The target is an antitoxin SocA-like Panacea domain-containing protein, and the sequence used here may be just one domain of it: MPESIDVANYFLTLEGETGEISNLKLQKLVYYAQGFSLALLGAPLFEERIEAWMHGPVVADLYRRFSQHGSNPIPMPAVFEPTCFSRDQTRLIKEVFEVYGQYSAWKLRQLTHEEDPWRDNYQEGAFSREIPRDEMQRYFRNHLVN

Its site is a broad, mostly helical surface with a few loops, where hydrophobic patches lie beside charged residues. The starting design is a 78-residue minibinder with three helices: PKEQLPPLFAAFRQALADGSPAASELFLEVLRLLVRAYLAEPVRRARGDDEEDAMTDAELYEELRDDIERNLGPGFDR

The two are predicted to dock like this:
Amino acid sequence: MPESIDVANYFLTLEGETGEISNLKLQKLVYYAQGFSLALLGAPLFEERIEAWMHGPVVADLYRRFSQHGSNPIPMPAVFEPTCFSRDQTRLIKEVFEVYGQYSAWKLRQLTHEEDPWRDNYQEGAFSREIPRDEMQRYFRNHLVN
Amino acid sequence: PKEQLPPLFAAFRQALADGSPAASELFLEVLRLLVRAYLAEPVRRARGDDEEDAMTDAELYEELRDDIERNLGPGFDR
């Protein structure tokens, strides 16, 4: 089973040396990859919780792994082998990168604020709440079944 | 395009259950349509507001700083 750091490193590798992905943007890309995996493959890409923070969904432990960069772009990993992903998982990550990767952290944040998974679970001023996988799956499968 | 997704997803699931090589191409077709279906309307609707009120990553980070410290502890960015 891949970890959230494996998904994140794949996105950073796809971005490459031009490196414009901040920690906040990376969290949104990882969130969307998980959502579409739950909907389309019926399984998560990673086991870590996704939480509803003020500026959208975040994997807290993943955020900590890159927190030294503050708001600055995160460099691509020196060595990354995507051998932990299936062919379909690879296609999914690449498609999320192609479509969502073109947008800023701000734009992606705006998108998540209009979507039920974050909106139903965000609570101002409290410790962050988990966004349940079944709520993510239900939301992202809507167009597949209706 | 959205109306195409339910029958296409059903075809994908059937091909997967049958062990058909068509499953690979159907997966990609469903994936591409699905990802774009969730993006098209919100991106178009919010275009003007995002341009005028957009926050930089640095501004977002500063607004979130207290939440980050609460969730990750002091010294999180060291």
């Amino acid at each position: 089973m891949p970890e959230s750091i494996d998904v994140a490193n794949y996105f950073l590798t796809l971005e490459g040396e031009t490196g414009e992905i901040s920690n906040l943007k990376l969290q949104k890309l990882v969130y969307y990859a998980q959502g579409f995996s739950l909907a389309l493959l019926g399984a998560p890409l990673f086991e870590e919780r996704i939480e509803a923070w003020m500026h959208g969904p975040v994997v807290a432990d993943l955020y900590r792994r890159f927190s030294q960069h503050g708001s600055n772009p995160i460099p691509m990993p020196a060595v990354f082998e995507p051998t932990c992903f299936s062919r379909d998982q690879t296609r999914l990550i690449k498609e999320v990168f192609e479509v969502y990767g073109q947008y800023s952290a701000w734009k992606l944040r705006q998108l998540t604020h209009e979507e039920d998974p974050w909106r139903d679970n965000y609570q101002e001023g409290a410790f962050s709440r988990e966004i349940p996988r079944d709520e993510m799956q239900r939301y992202f499968r809507n167009h597949l079944v209706n | 395009p959205k109306e195409q997704l339910p029958p296409l997803f059903a075809a994908f699931r059937q091909a997967l259950a049958d062990g058909s090589p068509a499953a690979s191409e159907l997966f990609l077709e469903v994936l591409r349509l699905l990802v774009r279906a969730y993006l098209a309307e919100p991106v178009r609707r919010a275009r003007g507001d995002d341009e005028e009120d957009a926050m930089t990553d640095a501004e977002l980070y500063e607004e979130l700083r207290d939440d980050i410290e609460r969730n990750l502890g002091p010294g999180f960015d060291r």

Binder helices 1 and 2 lie against target F36, L40, H143 and L144, and helix 2 also follows the target helix carrying R91, E95 and Y100. Binder helix 3 and its flanking loops cover a second patch around target W53, H55 and W106. All structures and outcomes here are computed from models of the interface, and none is measured. Each step makes its replacements in the best design so far and is compared with it.

What does A58S, in binder helix 3, do to the prediction?

Result: The variant comes out far behind. Binder A58 only grazes target S71, yet with serine there the model finds no reliable placement for the binder. Serine is more polar and less helix-friendly than alanine, which may matter, but so faint a contact does not explain so large a loss.

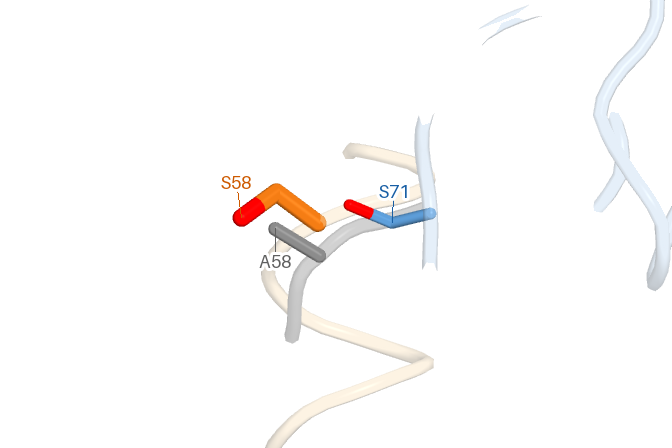
A58S beside target S71, with the old side chain in gray, the new one in orange and the target in blue. Here and below, any dashes link polar atoms that lie close in one sampled model; the description keeps to bonds found in a majority of the models.

How does P42W/A58L, which enlarges side chains in helices 2 and 3, compare?

Result: Predicted binding is about the same, and the starting design stays. Binder P42 has no lasting contact, whereas W42 lies against target Y103, K107 and L111. Binder L58 settles on target S71, while binder L39 loses target Y100. Covering new surface does not necessarily improve a design.

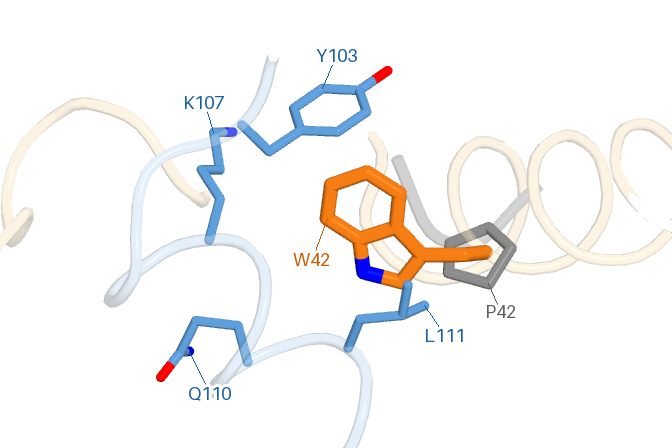
P42W with target Y103, K107, Q110 and L111.

What follows from L34F/L64T, in helices 2 and 3?

Result: The pair is computed to be unfavorable. Binder F34 keeps the leucine's contacts with target F36 and L144 and adds target A39, L40 and H143. Binder L64 rests on target W53, M54 and H55, of which the smaller, polar threonine retains only W53. Because the replacements come together, neither can be assigned the loss.

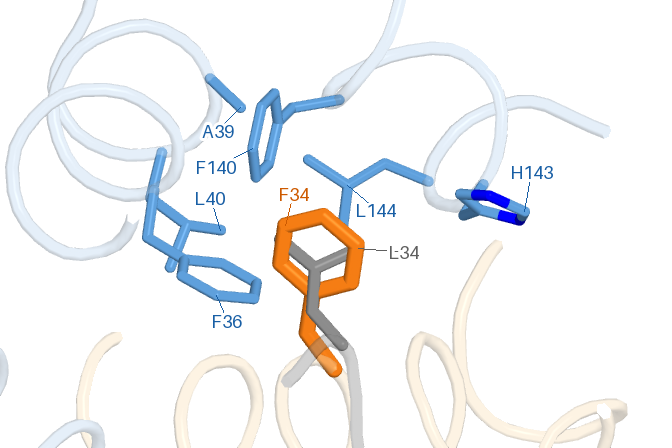
L34F among target F36, A39, L40, F140, H143 and L144.

How does the design fare with Y38I, in helix 2?

Result: It is predicted to bind far more weakly. Binder Y38 nestles among target F36, Y139, F140 and H143 and hydrogen-bonds to the target backbone at Y139, F140, N142 and H143. With isoleucine, the modelled complex becomes uncertain. The likely reason is that isoleucine offers neither the ring that fills this space nor the hydroxyl that reaches the backbone.

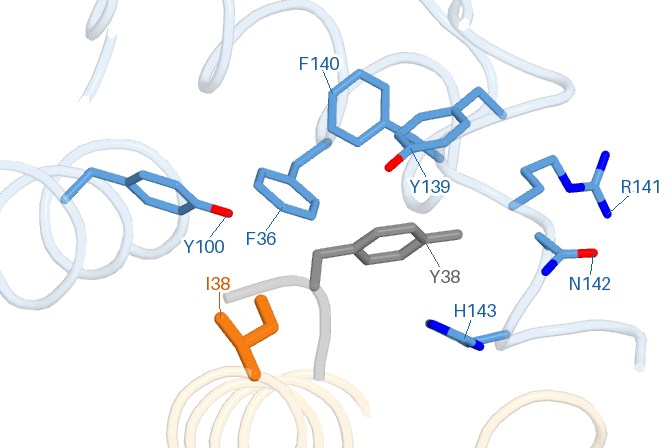
Y38I, laid onto the earlier design's pose, with target F36, Y139, F140, N142 and H143.

What is the effect of R32M, which removes a charge from helix 2?

Result: The replacement is computed to be strongly unfavorable. Binder R32 makes only glancing contact with target E95, but the methionine variant cannot be placed on the target with confidence. Attraction between arginine and glutamate may count for more than that light touch suggests, though the contacts alone do not establish this.

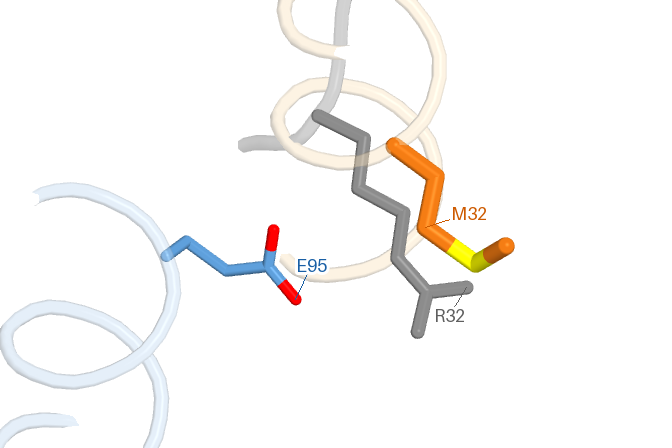
R32M next to target E95.

Where does L39A, a smaller side chain in helix 2, rank?

Result: It comes out ahead in the prediction and is carried forward. Binder L39 leans on target V99 and Y100. Alanine gives up V99 but stays against Y100, and its backbone now forms a hydrogen bond to that tyrosine. A short side chain plausibly lets the helix approach closely enough to make this bond.

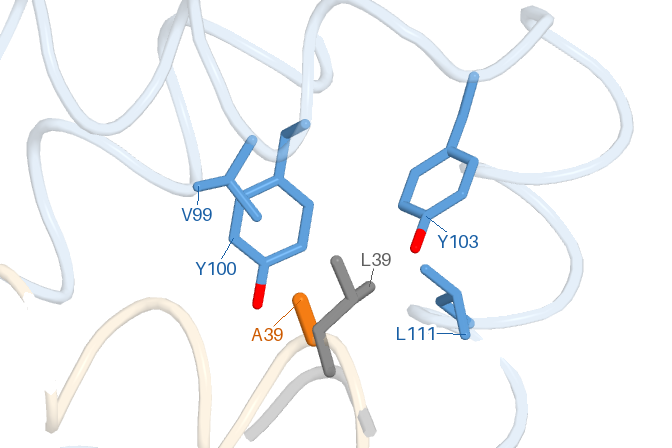
L39A with target V99, Y100, Y103 and L111.

What happens with F27M, near the start of helix 2?

Result: The prediction is essentially unchanged, so phenylalanine stays. Binder M27 meets the same target residues as F27, namely L40, L41, D88 and R91. Long, flexible and nonpolar, methionine seems able to stand in for the ring against the leucines and the carbon portions of the charged side chains.

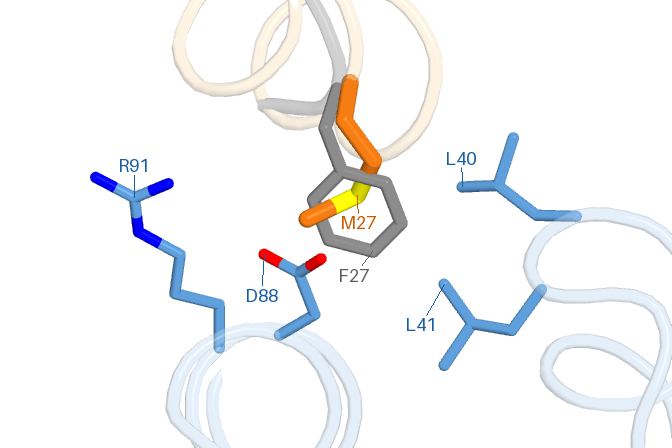
F27M with target L40, L41, D88 and R91.

How does F27H, a different ring at that position, compare?

Result: This variant falls far behind in the prediction. Where binder F27 sits against target L40, L41, D88 and R91, histidine yields no dependable model of the complex. Since methionine is tolerated, the position appears to need a far-reaching nonpolar side chain more than aromatic character, and histidine's ring is both smaller and more polar than phenylalanine's.

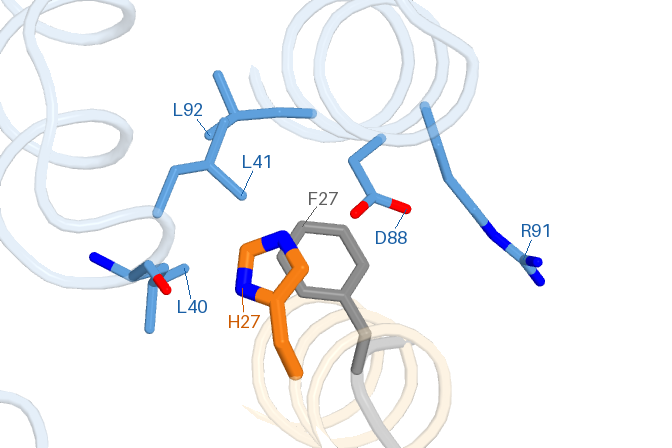
F27H with target L40, L41, D88, R91 and L92.

What does F27E, an acidic side chain there, do?

Result: Binding is predicted to be much weaker. Binder E27 loses the packing that phenylalanine provides and brings a negative charge close to target D88. Binder S24 also loses its hydrogen bonding to target R91. Charge repulsion probably adds to the cost of uncovering the target's leucines.

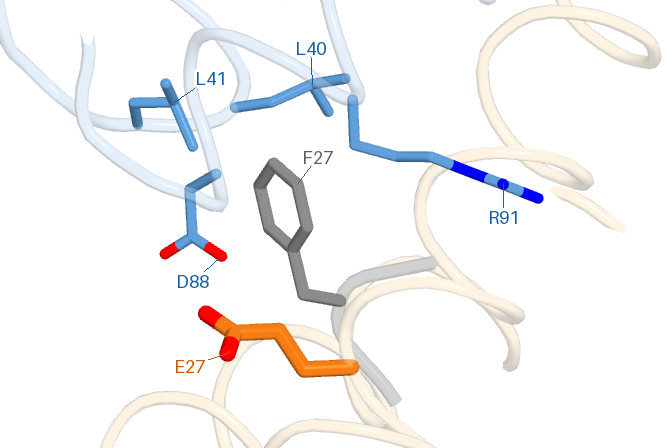
F27E with target L40, L41, D88 and R91.

How does the prediction respond to L64A, in helix 3?

Result: The replacement is computed to be favorable and joins L39A in the best design so far. Binder L64 presses on target M54 and H55, which alanine merely brushes. Its neighbors adjust: binder L60 trades target A105 for L24 and gains a backbone hydrogen bond to target H55, while binder D67 comes against target M54. Removing bulk may let the surrounding helix seat itself better.

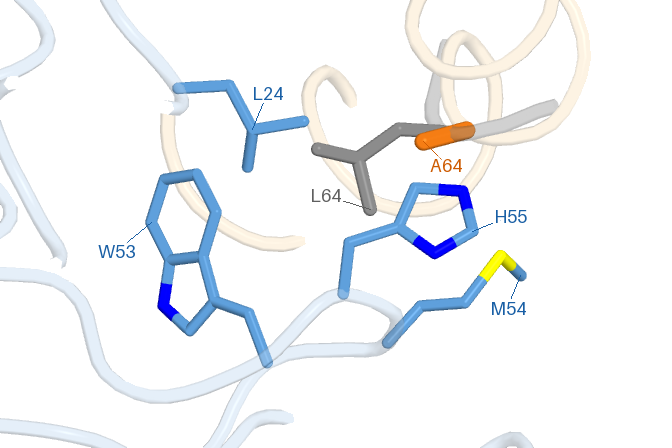
L64A with target L24, W53, M54 and H55.

What comes of L34R, which adds a charge to helix 2?

Result: The design comes out far behind in the prediction. Binder L34 touches target F36 and L144, and arginine keeps only L144. Helix 1 loosens too, with binder K2 and L5 leaving target H143 and binder P6 leaving target L144. A charged group is probably hard to accommodate in this hydrophobic patch.

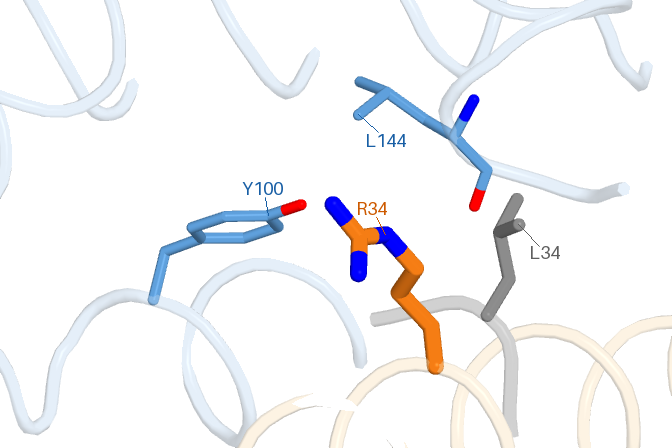
L34R with target Y100 and L144, the old binder laid onto the new pose.

How does L31I, an exchange of isomers in helix 2, fare?

Result: It is predicted to bind more weakly. Binder L31 spans target L40, R91, L92 and E95, whereas isoleucine loses L40 and E95 and picks up D88. Binder E25 gains a salt bridge to target R87, but helix 1 loses contacts with target H143 and L144. Branching nearer the backbone seems to shift the binder, even though size and hydrophobicity are conserved.

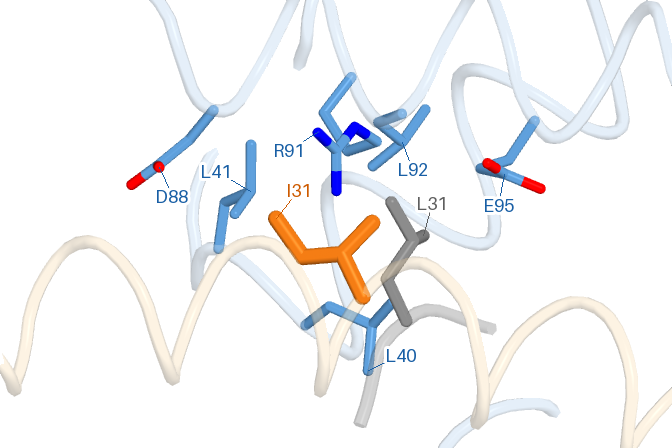
L31I among target L40, L41, D88, R91, L92 and E95.

What is the effect of F27N/A54M, in helix 2 and the loop after it?

Result: Together they are computed to be highly unfavorable. Binder N27 keeps none of phenylalanine's steady contacts, while binder M54 rests on target W106 just as alanine does. Helix 1 again loses contacts with target H143 and L144. The other polar replacements at binder position 27 make asparagine the likelier cause, although this step does not isolate it.

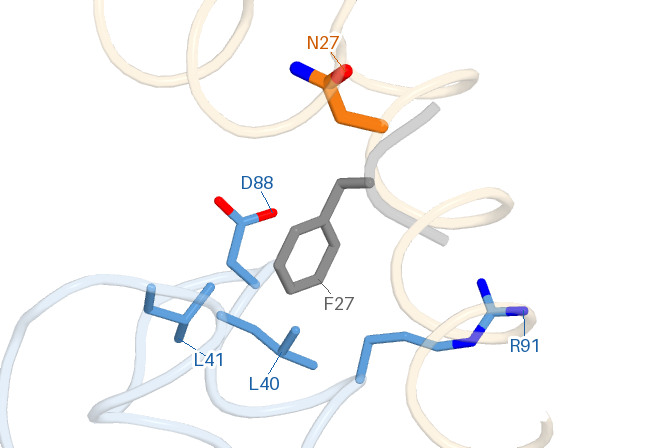
F27N with target L40, L41, D88 and R91.

Where does A39I/L72W, with larger side chains in helices 2 and 3, rank?

Result: It comes out behind in the prediction. Binder I39 touches target V99, Y100 and Y103 but lacks alanine's backbone hydrogen bond to Y100. Binder W72 keeps target W53 and A60 and adds E51, while giving up leucine's contacts with Y63 and R64, including a backbone hydrogen bond to R64. Extra bulk at either position could be responsible.

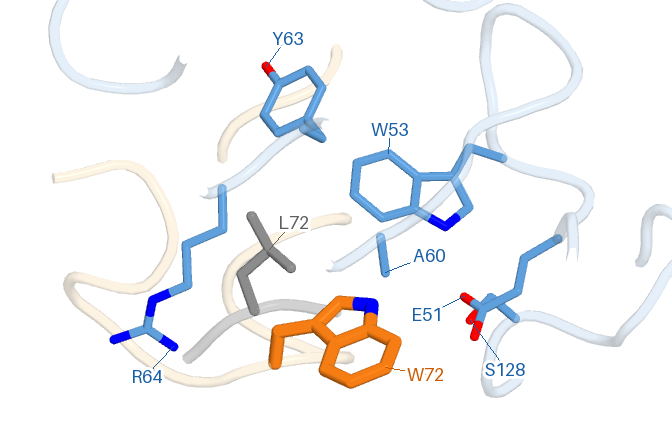
L72W with target E51, W53, A60, Y63, R64 and S128.

What follows from K2N/M55I, in helix 1 and the loop before helix 3?

Result: The pair is computed to be roughly neutral and is not kept. Binder N2 has a fainter contact with target H143 than lysine does, and I55 takes methionine's place on target W106. Elsewhere, binder L34 gains target L40, while binder L60 and E63 lose hydrogen bonds to target H55. Such gains and losses may offset each other.

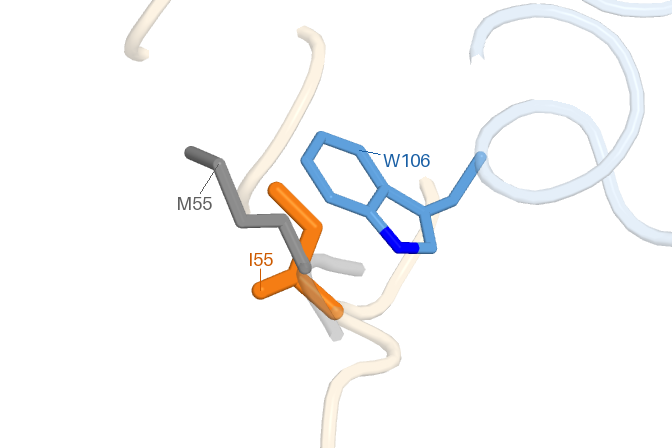
M55I beside target W106.

How does R44A, late in helix 2, compare?

Result: It comes out about level in the prediction, and arginine stays. Binder R44 lies near the similarly charged target R119, whereas alanine makes no persistent contact. Removing that possible repulsion brings no clear benefit, perhaps because water already screens the charges.

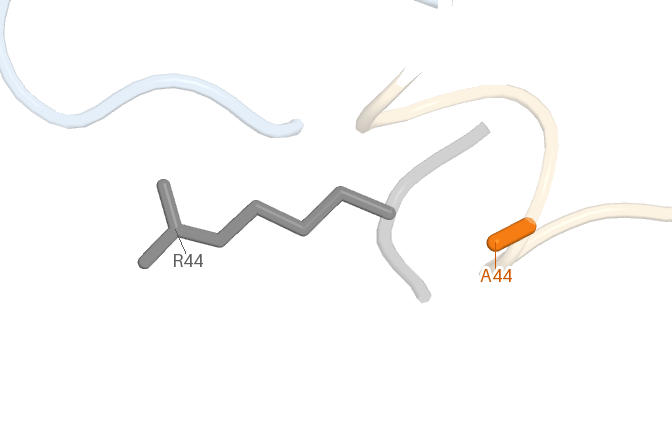
R44A, the old binder laid onto the new pose, with no target residue close enough to draw.

What does F27L, a branched nonpolar side chain in helix 2, do?

Result: The variant is predicted to bind much more weakly. Binder L27 holds on to target L40 and L41 but loses phenylalanine's contacts with D88 and R91. Binder S24 also loses a hydrogen bond to target R91, and binder L5 and P6 part from target H143 and L144, respectively. Being nonpolar does not seem to be enough here: leucine probably lacks the reach that phenylalanine and methionine share.

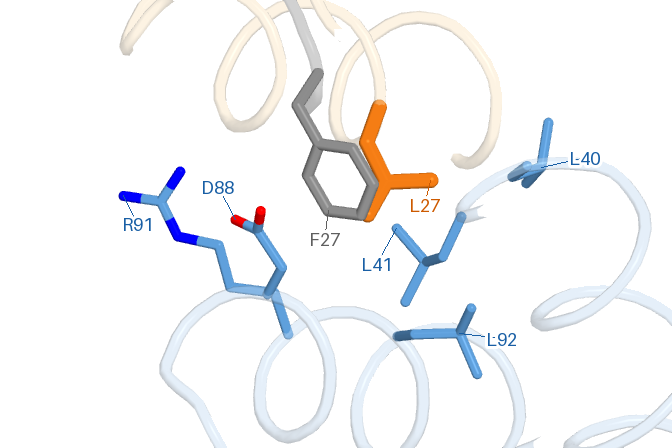
F27L with target L40, L41, D88, R91 and L92.

What happens with A37V/P42G, both in helix 2?

Result: The variant is predicted to bind more tightly, and both replacements are kept. Binder A37 only skims target H143, while valine packs against it. Binder G42 lightly touches target L111, where proline has no steady partner. Nearby, binder E41 gains contact with target H143 and binder R45 hydrogen-bonds to target Y139. Valine may fill a gap, and removing proline may let the helix adjust, but their contributions cannot be separated.

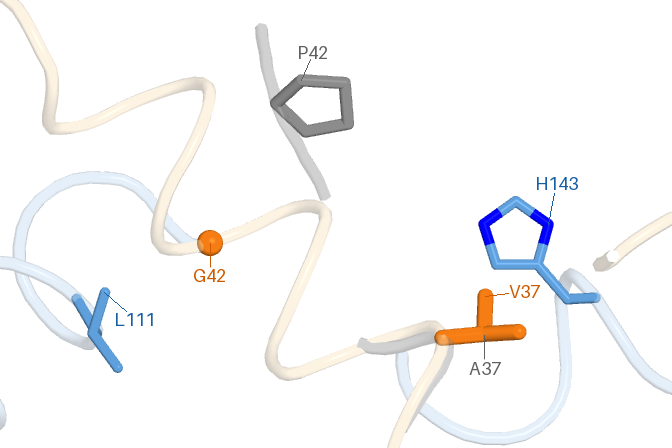
A37V/P42G with target L111 and H143.

The best design overall carries A37V/L39A/P42G/L64A and comes out far ahead of the start in the prediction. Its sequence is: PKEQLPPLFAAFRQALADGSPAASELFLEVLRLLVRVYAAEGVRRARGDDEEDAMTDAELYEEARDDIERNLGPGFDR

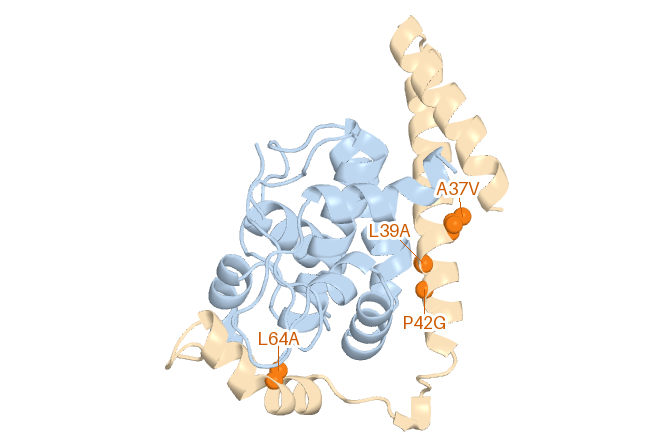
The whole final complex, with the target in pale blue, the binder in pale orange and the side chains that differ from the start as orange spheres.

Against this target, the predictions favor a closely fitted hydrophobic face on binder helix 2. Position 27 calls for a large, far-reaching nonpolar side chain over target L40 and L41, with phenylalanine and methionine both serving. Leucine is preferred to isoleucine at binder position 31, and leucine at 34 suits target F36 and L144. Binder Y38 supplies both ring packing and hydrogen bonds to the target backbone. Binder R32 is also worth keeping, and it forms a salt bridge with target E95 in the final model.

Where the binder approaches target Y100 and target M54 and H55, the predictions favor alanine over leucine, at binder positions 39 and 64 respectively. Binder V37 and G42 are favored as a pair, while the replacements tried at binder positions 2, 44 and 55 make little difference. The predictions argue against polar or charged residues, and even leucine, at binder position 27, against arginine at 34 and serine at 58, and against adding bulk at 39 and 72 together.